Redesigning a minibinder for dihydrodipicolinate reductase

The target is dihydrodipicolinate reductase from Rhodobacterales, possibly a single domain of it: MRCLMLIPLIAALNGPLLAAEPLNAEQFDRYTQGRTLFYGFGGSMYGVERYLPGRRVIWSFLDGRCQEGSWYEDAGRICFIYENRGDPQCWSFELAPGGLTARFEDDPASTELYEAEDIGEKMLCYGPDAGV

The starting binder has 74 residues: MSRKEFRRAAYRFLKKHFGDLLSEEDIRFLARKAETETLEEVNQHFKKILKRRGLENKERIRKFIRFMIEAFIR

Modelled complex:
Amino acid sequence: MRCLMLIPLIAALNGPLLAAEPLNAEQFDRYTQGRTLFYGFGGSMYGVERYLPGRRVIWSFLDGRCQEGSWYEDAGRICFIYENRGDPQCWSFELAPGGLTARFEDDPASTELYEAEDIGEKMLCYGPDAGV
Amino acid sequence: MSRKEFRRAAYRFLKKHFGDLLSEEDIRFLARKAETETLEEVNQHFKKILKRRGLENKERIRKFIRFMIEAFIR
Repeated sequence: MRCLMLIPLIAALNGPLLAAEPLNAEQFDRYTQGRTLFYGFGGSMYGVERYLPGRRVIWSFLDGRCQEGSWYEDAGRICFIYENRGDPQCWSFELAPGGLTARFEDDPASTELYEAEDIGEKMLCYGPDAGV
Repeated sequence: MSRKEFRRAAYRFLKKHFGDLLSEEDIRFLARKAETETLEEVNQHFKKILKRRGLENKERIRKFIRFMIEAFIR
């Protein structure tokens, strides 16, 4: 007997694309907008970024200080500029099964950050820079 | 920065910020590893050294990670 009611529920898994290519601006925005993402290094938390409308961000090294900034794409890289620094920081982002990975371009030390799943920590900002 | 420059920077950073906590031997060991190993491998050495001395905590680890990453993203 034919059974045609096998619904391909795999389409409901619109999670991370298994792409080896760096994310462009649209793909990065679609993944990050409205989210607060923790980034780890070597099994330890490095920092946290909150993504706001208009490609704005708030970053913290989890030290109670927060920096406002923005991001843009340049030649397949996602570049960040923060209020307290002049130079952009540019990263190649890829989407893996566990979330984002980010590599700094032309980095002889091969710096790589991974999206962490630690939802128990909070982005805390001291004083006047607590704002949304 | 070059790996030799990074080794020297790592020695100075560790001496300045951890010189009261880590032995000279540990600091020189980490600086040597900074010349030849990935930042992840160096970080694992740092965590092990802290753990053996009962000094492991998140803030110390984050401080070293931030130093290492910022040395190469500037």

The site combines strands bearing the target's aromatic Phe41, Tyr46, Trp91 and Phe104 with loops bearing Gly42, Phe61 and the acidic Asp63 and Glu121. The binder meets it with helices 3 and 4 and its tail. All structures and outcomes here come from a predictive model, and real binding may differ. Each variant is made from, and compared with, the best design so far, called the template. Changes always refer to the binder.

The first change, p.Leu39Tyr, replaces a helix 3 leucine resting against target Phe41. The variant ranks far worse. It cannot be placed reliably on the target, so contacts offer no explanation, though the larger, more polar ring may not fit.

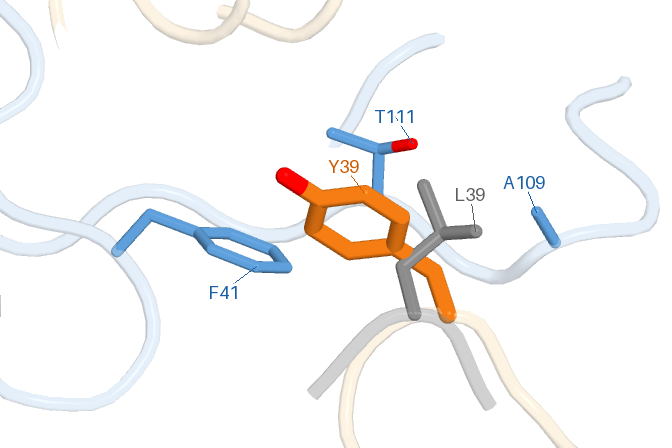
The p.Leu39Tyr change is overlaid on the template's pose near target Phe41, Ala109 and Thr111, with the old side chain gray, the new one orange and target residues blue. In every panel, a dashed line is a polar contact in that particular model; the text counts only contacts that most of the models share.

One turn along, p.Asn43Phe alters another neighbor of target Phe41. Predicted affinity increases, and this becomes the template. The ring keeps that contact and adds target Gly42 and Ser44, probably covering this surface better than a small amide can.

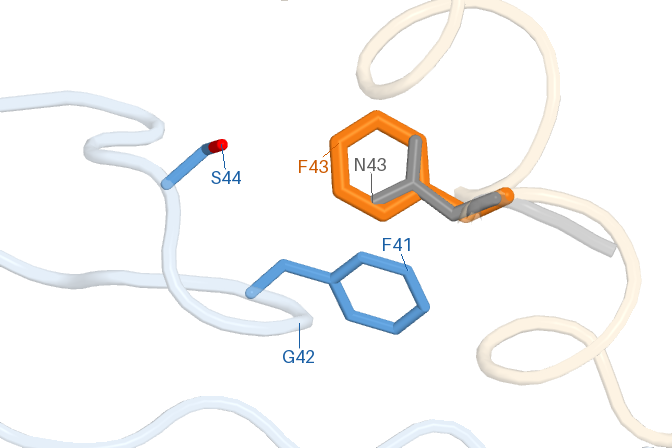
The p.Asn43Phe change appears with target Phe41, Gly42 and Ser44.

In helix 4, p.Arg66Met replaces an arginine that touches target Phe61 but, in this template, lacks its original salt bridge to target Asp63. The ranking is essentially unchanged, and arginine stays. Methionine also reaches target Phe61, suggesting that a long, flexible chain suffices for that packing.

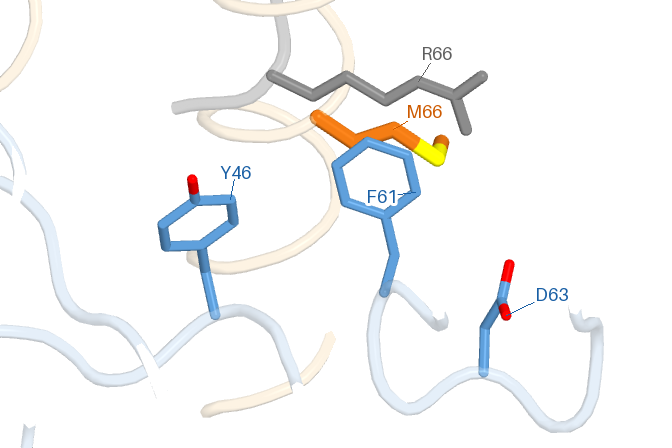
Target Tyr46, Phe61 and Asp63 are drawn around p.Arg66Met.

The change p.Ile69Leu reshapes a helix 4 residue lying against target Phe41, Tyr46, Trp91 and Thr111. It is strongly favored by the calculation and carried forward. Leucine touches target Phe41, Tyr46 and Leu113, while binder Arg62 gains contact with target Tyr46. Moving the side chain's branch away from the backbone likely suits both the helix and this aromatic surface.

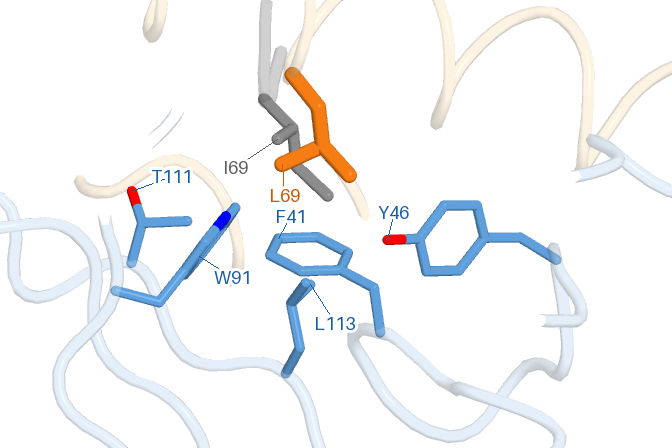
The p.Ile69Leu change is shown among target Phe41, Tyr46, Trp91, Thr111 and Leu113.

With p.Arg62Tyr, a ring replaces a helix 4 arginine that lies on the target's Tyr46 and Leu62, hydrogen-bonds to its Met45 backbone and pairs with its Glu121. A much weaker binder is expected. Tyrosine retains the packing but neither polar interaction, so those probably matter.

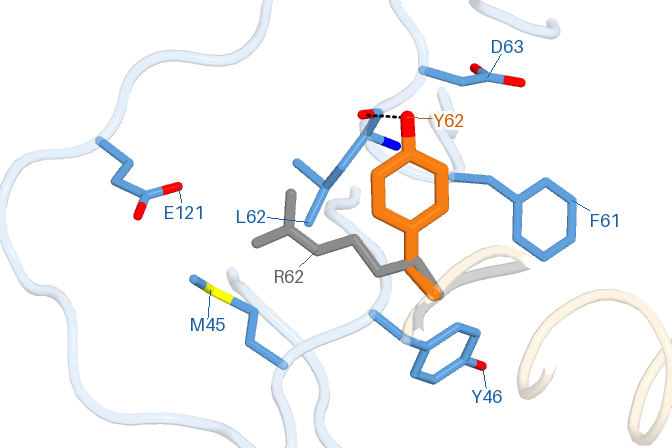
Target Met45, Tyr46, Leu62 and Glu121 accompany p.Arg62Tyr.

Next, p.Phe43Glu exchanges the ring covering target Phe41, Gly42 and Ser44 for an acid. Predicted affinity decreases sharply. No dependable pose emerges; burying a charge there is plausibly costly.

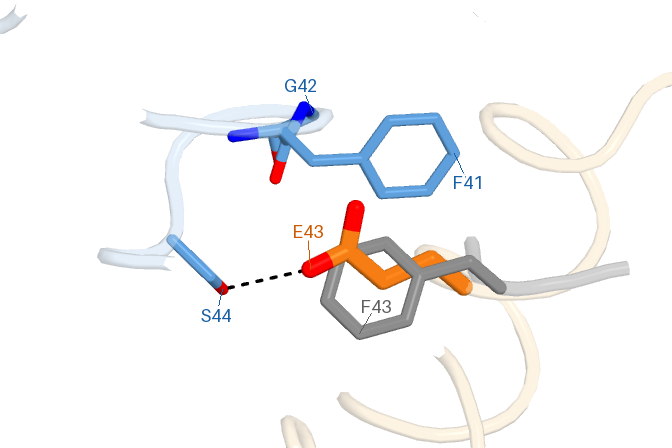
The p.Phe43Glu change is drawn beside target Phe41, Gly42 and Ser44.

The change p.Arg66Val shortens a residue that now both touches target Phe61 and forms a salt bridge with target Asp63. It ranks far worse. Valine keeps the ring contact but loses the bridge. Since uncharged methionine is tolerated in an earlier template, valine's short, branched shape may matter alongside charge.

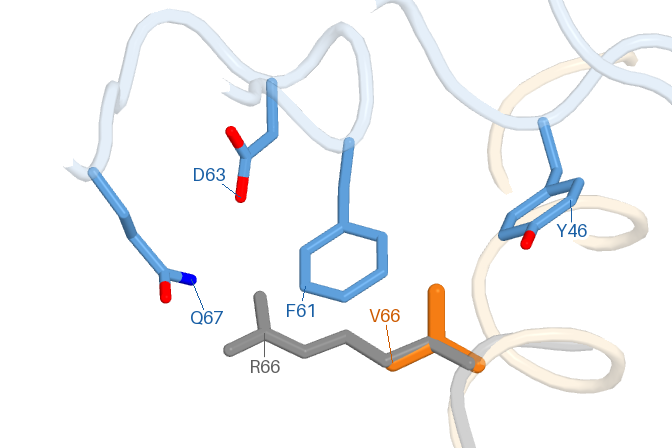
Target Tyr46, Phe61, Asp63 and Gln67 appear with p.Arg66Val.

Also in helix 4, p.Met68Leu swaps a side chain that leans on target Phe41. Predicted affinity holds about level, and methionine is retained. Leucine only grazes the ring, suggesting that this contact is secondary.

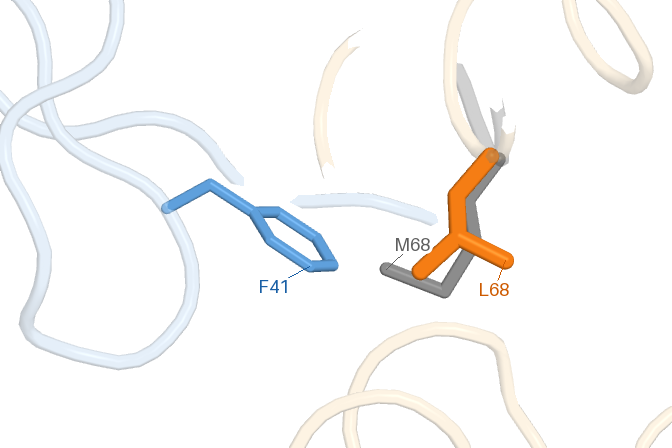
The p.Met68Leu change is shown with target Phe41.

The variant p.Arg66Leu + p.Phe72Lys + p.Ile73Trp spans helix 4 and the tail. The old residues meet, respectively, target Phe61 and Asp63, Asp107 and Ala109, and Trp91 and Phe104. The calculation strongly disfavors it, and its placement is uncertain. A lost salt bridge, a lost ring or crowding by tryptophan could each contribute.

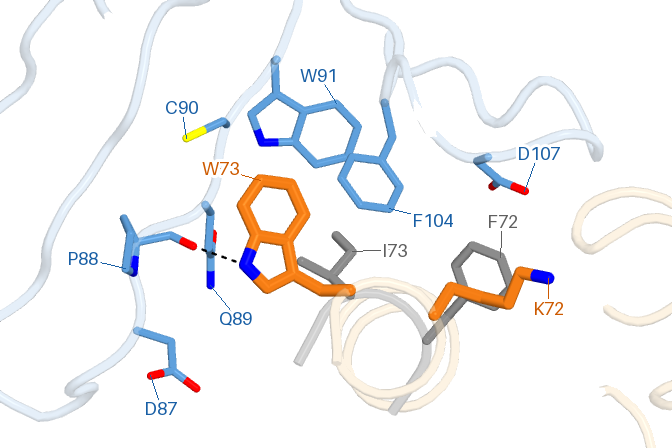
The changes p.Phe72Lys + p.Ile73Trp appear near target Gln89, Trp91, Phe104 and Asp107.

With p.Arg66Asp, the charge beside target Phe61 and Asp63 is reversed. This is expected to hurt greatly. There is no trustworthy pose to inspect, but a short acid would probably pack poorly and repel target Asp63.

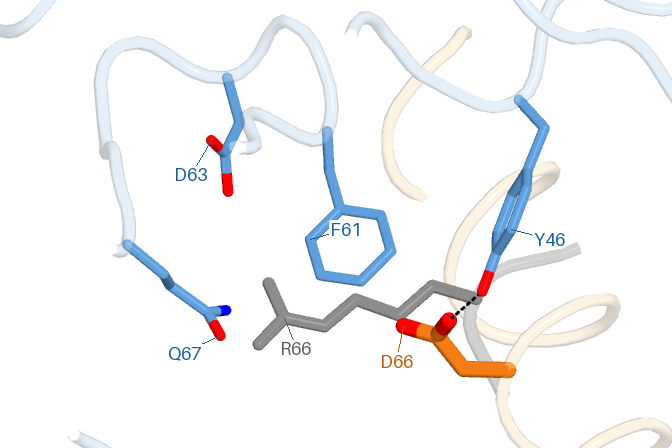
Target Tyr46, Phe61, Asp63 and Gln67 are shown around p.Arg66Asp.

The variant p.Lys4Arg + p.Val42Ile + p.Glu59Ser alters residues in helices 1, 3 and 4, none in steady contact with the target. It ranks far better, and all three changes enter the template. The new residues make no steady contact either, but binder Met1, Arg3 and Phe6 now reach target Pro108. Meanwhile, binder Leu39 leaves target Phe41 and Thr111, and binder Leu69 leaves target Phe41. The binder may sit differently, engaging helix 1, though no single change can be credited.

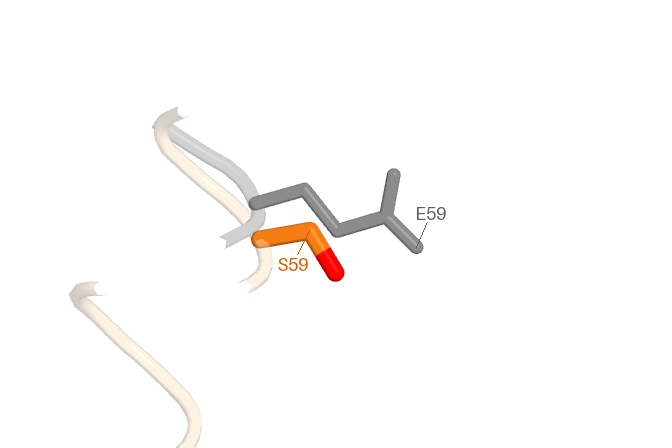
The p.Glu59Ser change is shown with no target residue near enough to draw.

At the tail's tip, p.Arg74Gly removes a side chain that just brushes target Phe104. Predicted affinity decreases. Glycine lightly touches target Gln89, and binder Leu69 loses a contact with target Trp91, perhaps because a more flexible tail loosens nearby packing.

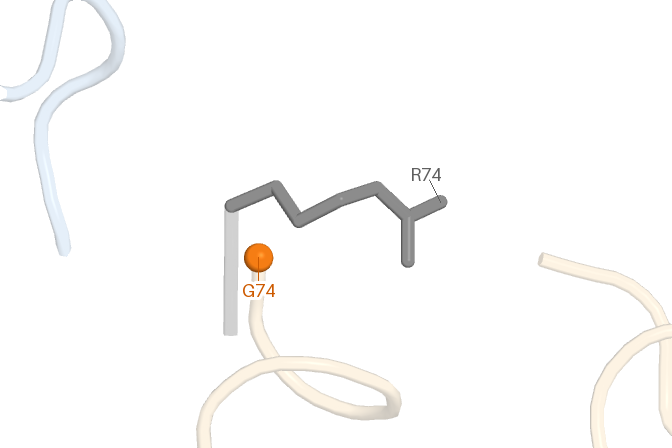
The p.Arg74Gly change is shown with the template overlaid on the variant's pose and no target residue close enough to draw.

The change p.Phe43Tyr adds a hydroxyl to the ring over target Phe41, Gly42 and Ser44. It is strongly disfavored by the calculation. Tyrosine hydrogen-bonds to target Ser44, and binder Leu39 and Leu69 regain target Phe41, but binder Met1, Arg3 and Phe6 all leave target Pro108. Accommodating the hydroxyl may shift the binder at a cost the new bond cannot repay.

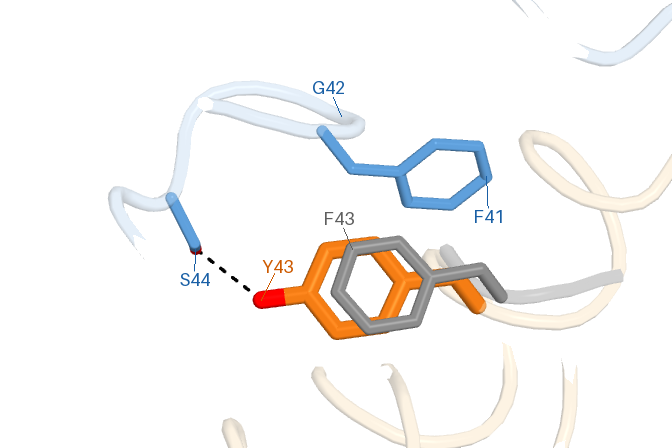
Target Phe41, Gly42 and Ser44 are drawn with p.Phe43Tyr.

In helix 3, p.Glu40Asn replaces an acid touching target Phe41 and Gly42. The variant ranks about the same, so the template stands. Asparagine keeps only the contact with target Phe41, implying that neither the charge nor the extra length is crucial.

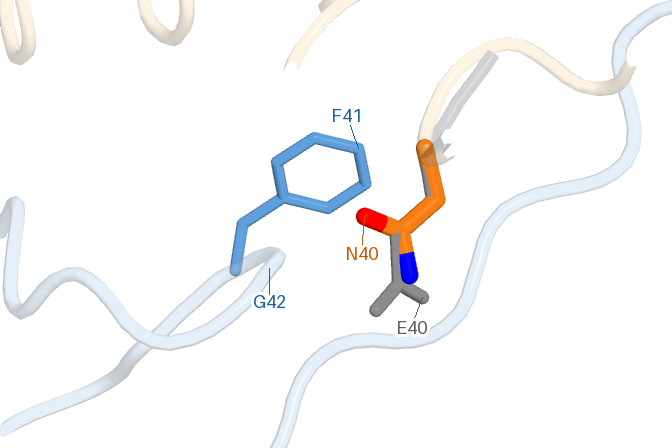
The p.Glu40Asn change appears beside target Phe41 and Gly42.

In helix 1, p.Arg3Val shortens a side chain resting on target Pro108. Predicted affinity decreases steeply. Valine makes no steady target contact, binder Met1 and Phe6 also leave target Pro108, and binder Phe6 loses target Ala109. Arginine's reach probably helps hold helix 1 against this loop.

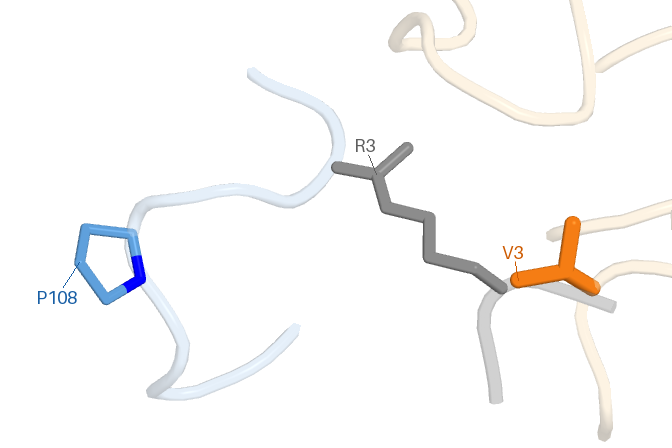
Target Pro108 is shown with p.Arg3Val.

The variant p.Arg3Trp + p.Arg62Leu + p.Ile73Leu alters three points of contact: with target Pro108; with target Met45, Tyr46, Leu62 and Glu121; and with target Trp91, Phe104 and Thr111. It is expected to be a much weaker binder, and no reliable pose results. Losing either arginine could explain this, given the single changes above, while the effect at binder position 73 remains unresolved.

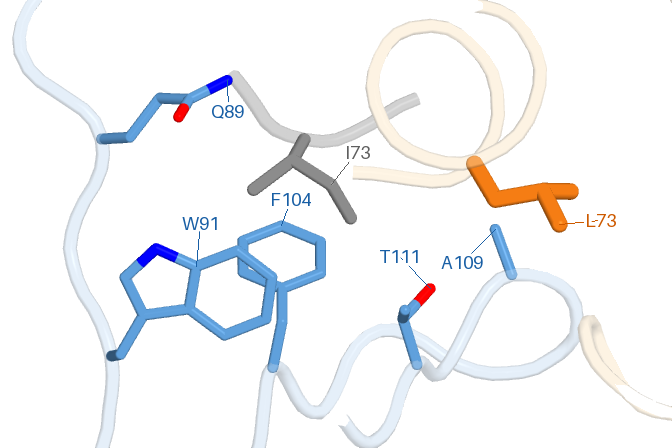
The p.Ile73Leu change is overlaid on the template's pose near target Trp91, Phe104 and Thr111.

The best design carries p.Lys4Arg + p.Val42Ile + p.Asn43Phe + p.Glu59Ser + p.Ile69Leu. It ranks far better than the start, and its interface is predicted with confidence. Its sequence is: MSRREFRRAAYRFLKKHFGDLLSEEDIRFLARKAETETLEEIFQHFKKILKRRGLENKSRIRKFIRFMLEAFIR

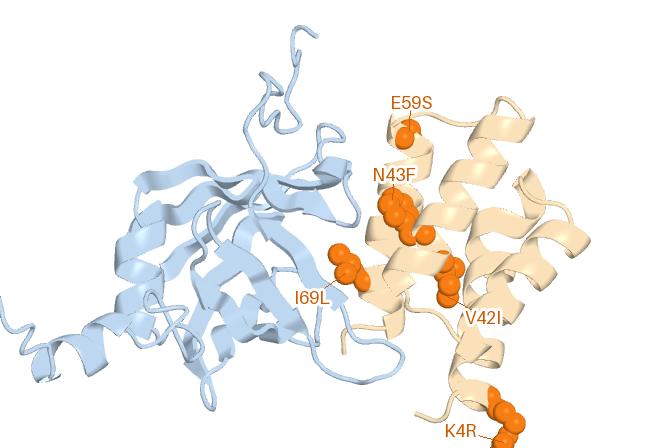
The whole final complex shows the target in pale blue, the binder in pale orange and side chains that differ from the start as orange spheres.

Against this target, the predictions favor a nonpolar center: binder Phe43 over target Phe41, Gly42 and Ser44, and binder Leu69 against target Tyr46 and Trp91, flanked by binder Ile65 and Ile73. Beside it, they favor binder Arg62 for the target's Met45 backbone and Glu121, and a long side chain at binder position 66, where arginine can pair with target Asp63. They also favor binder Arg3 against target Pro108, a contact that appears when binder Arg4, Ile42 and Ser59 arrive together. Binder positions 40 and 68 show some latitude. The calculation disfavors tyrosine at binder positions 39, 43 and 62, acids at 43 and 66, valine at 3 and 66, and glycine at 74.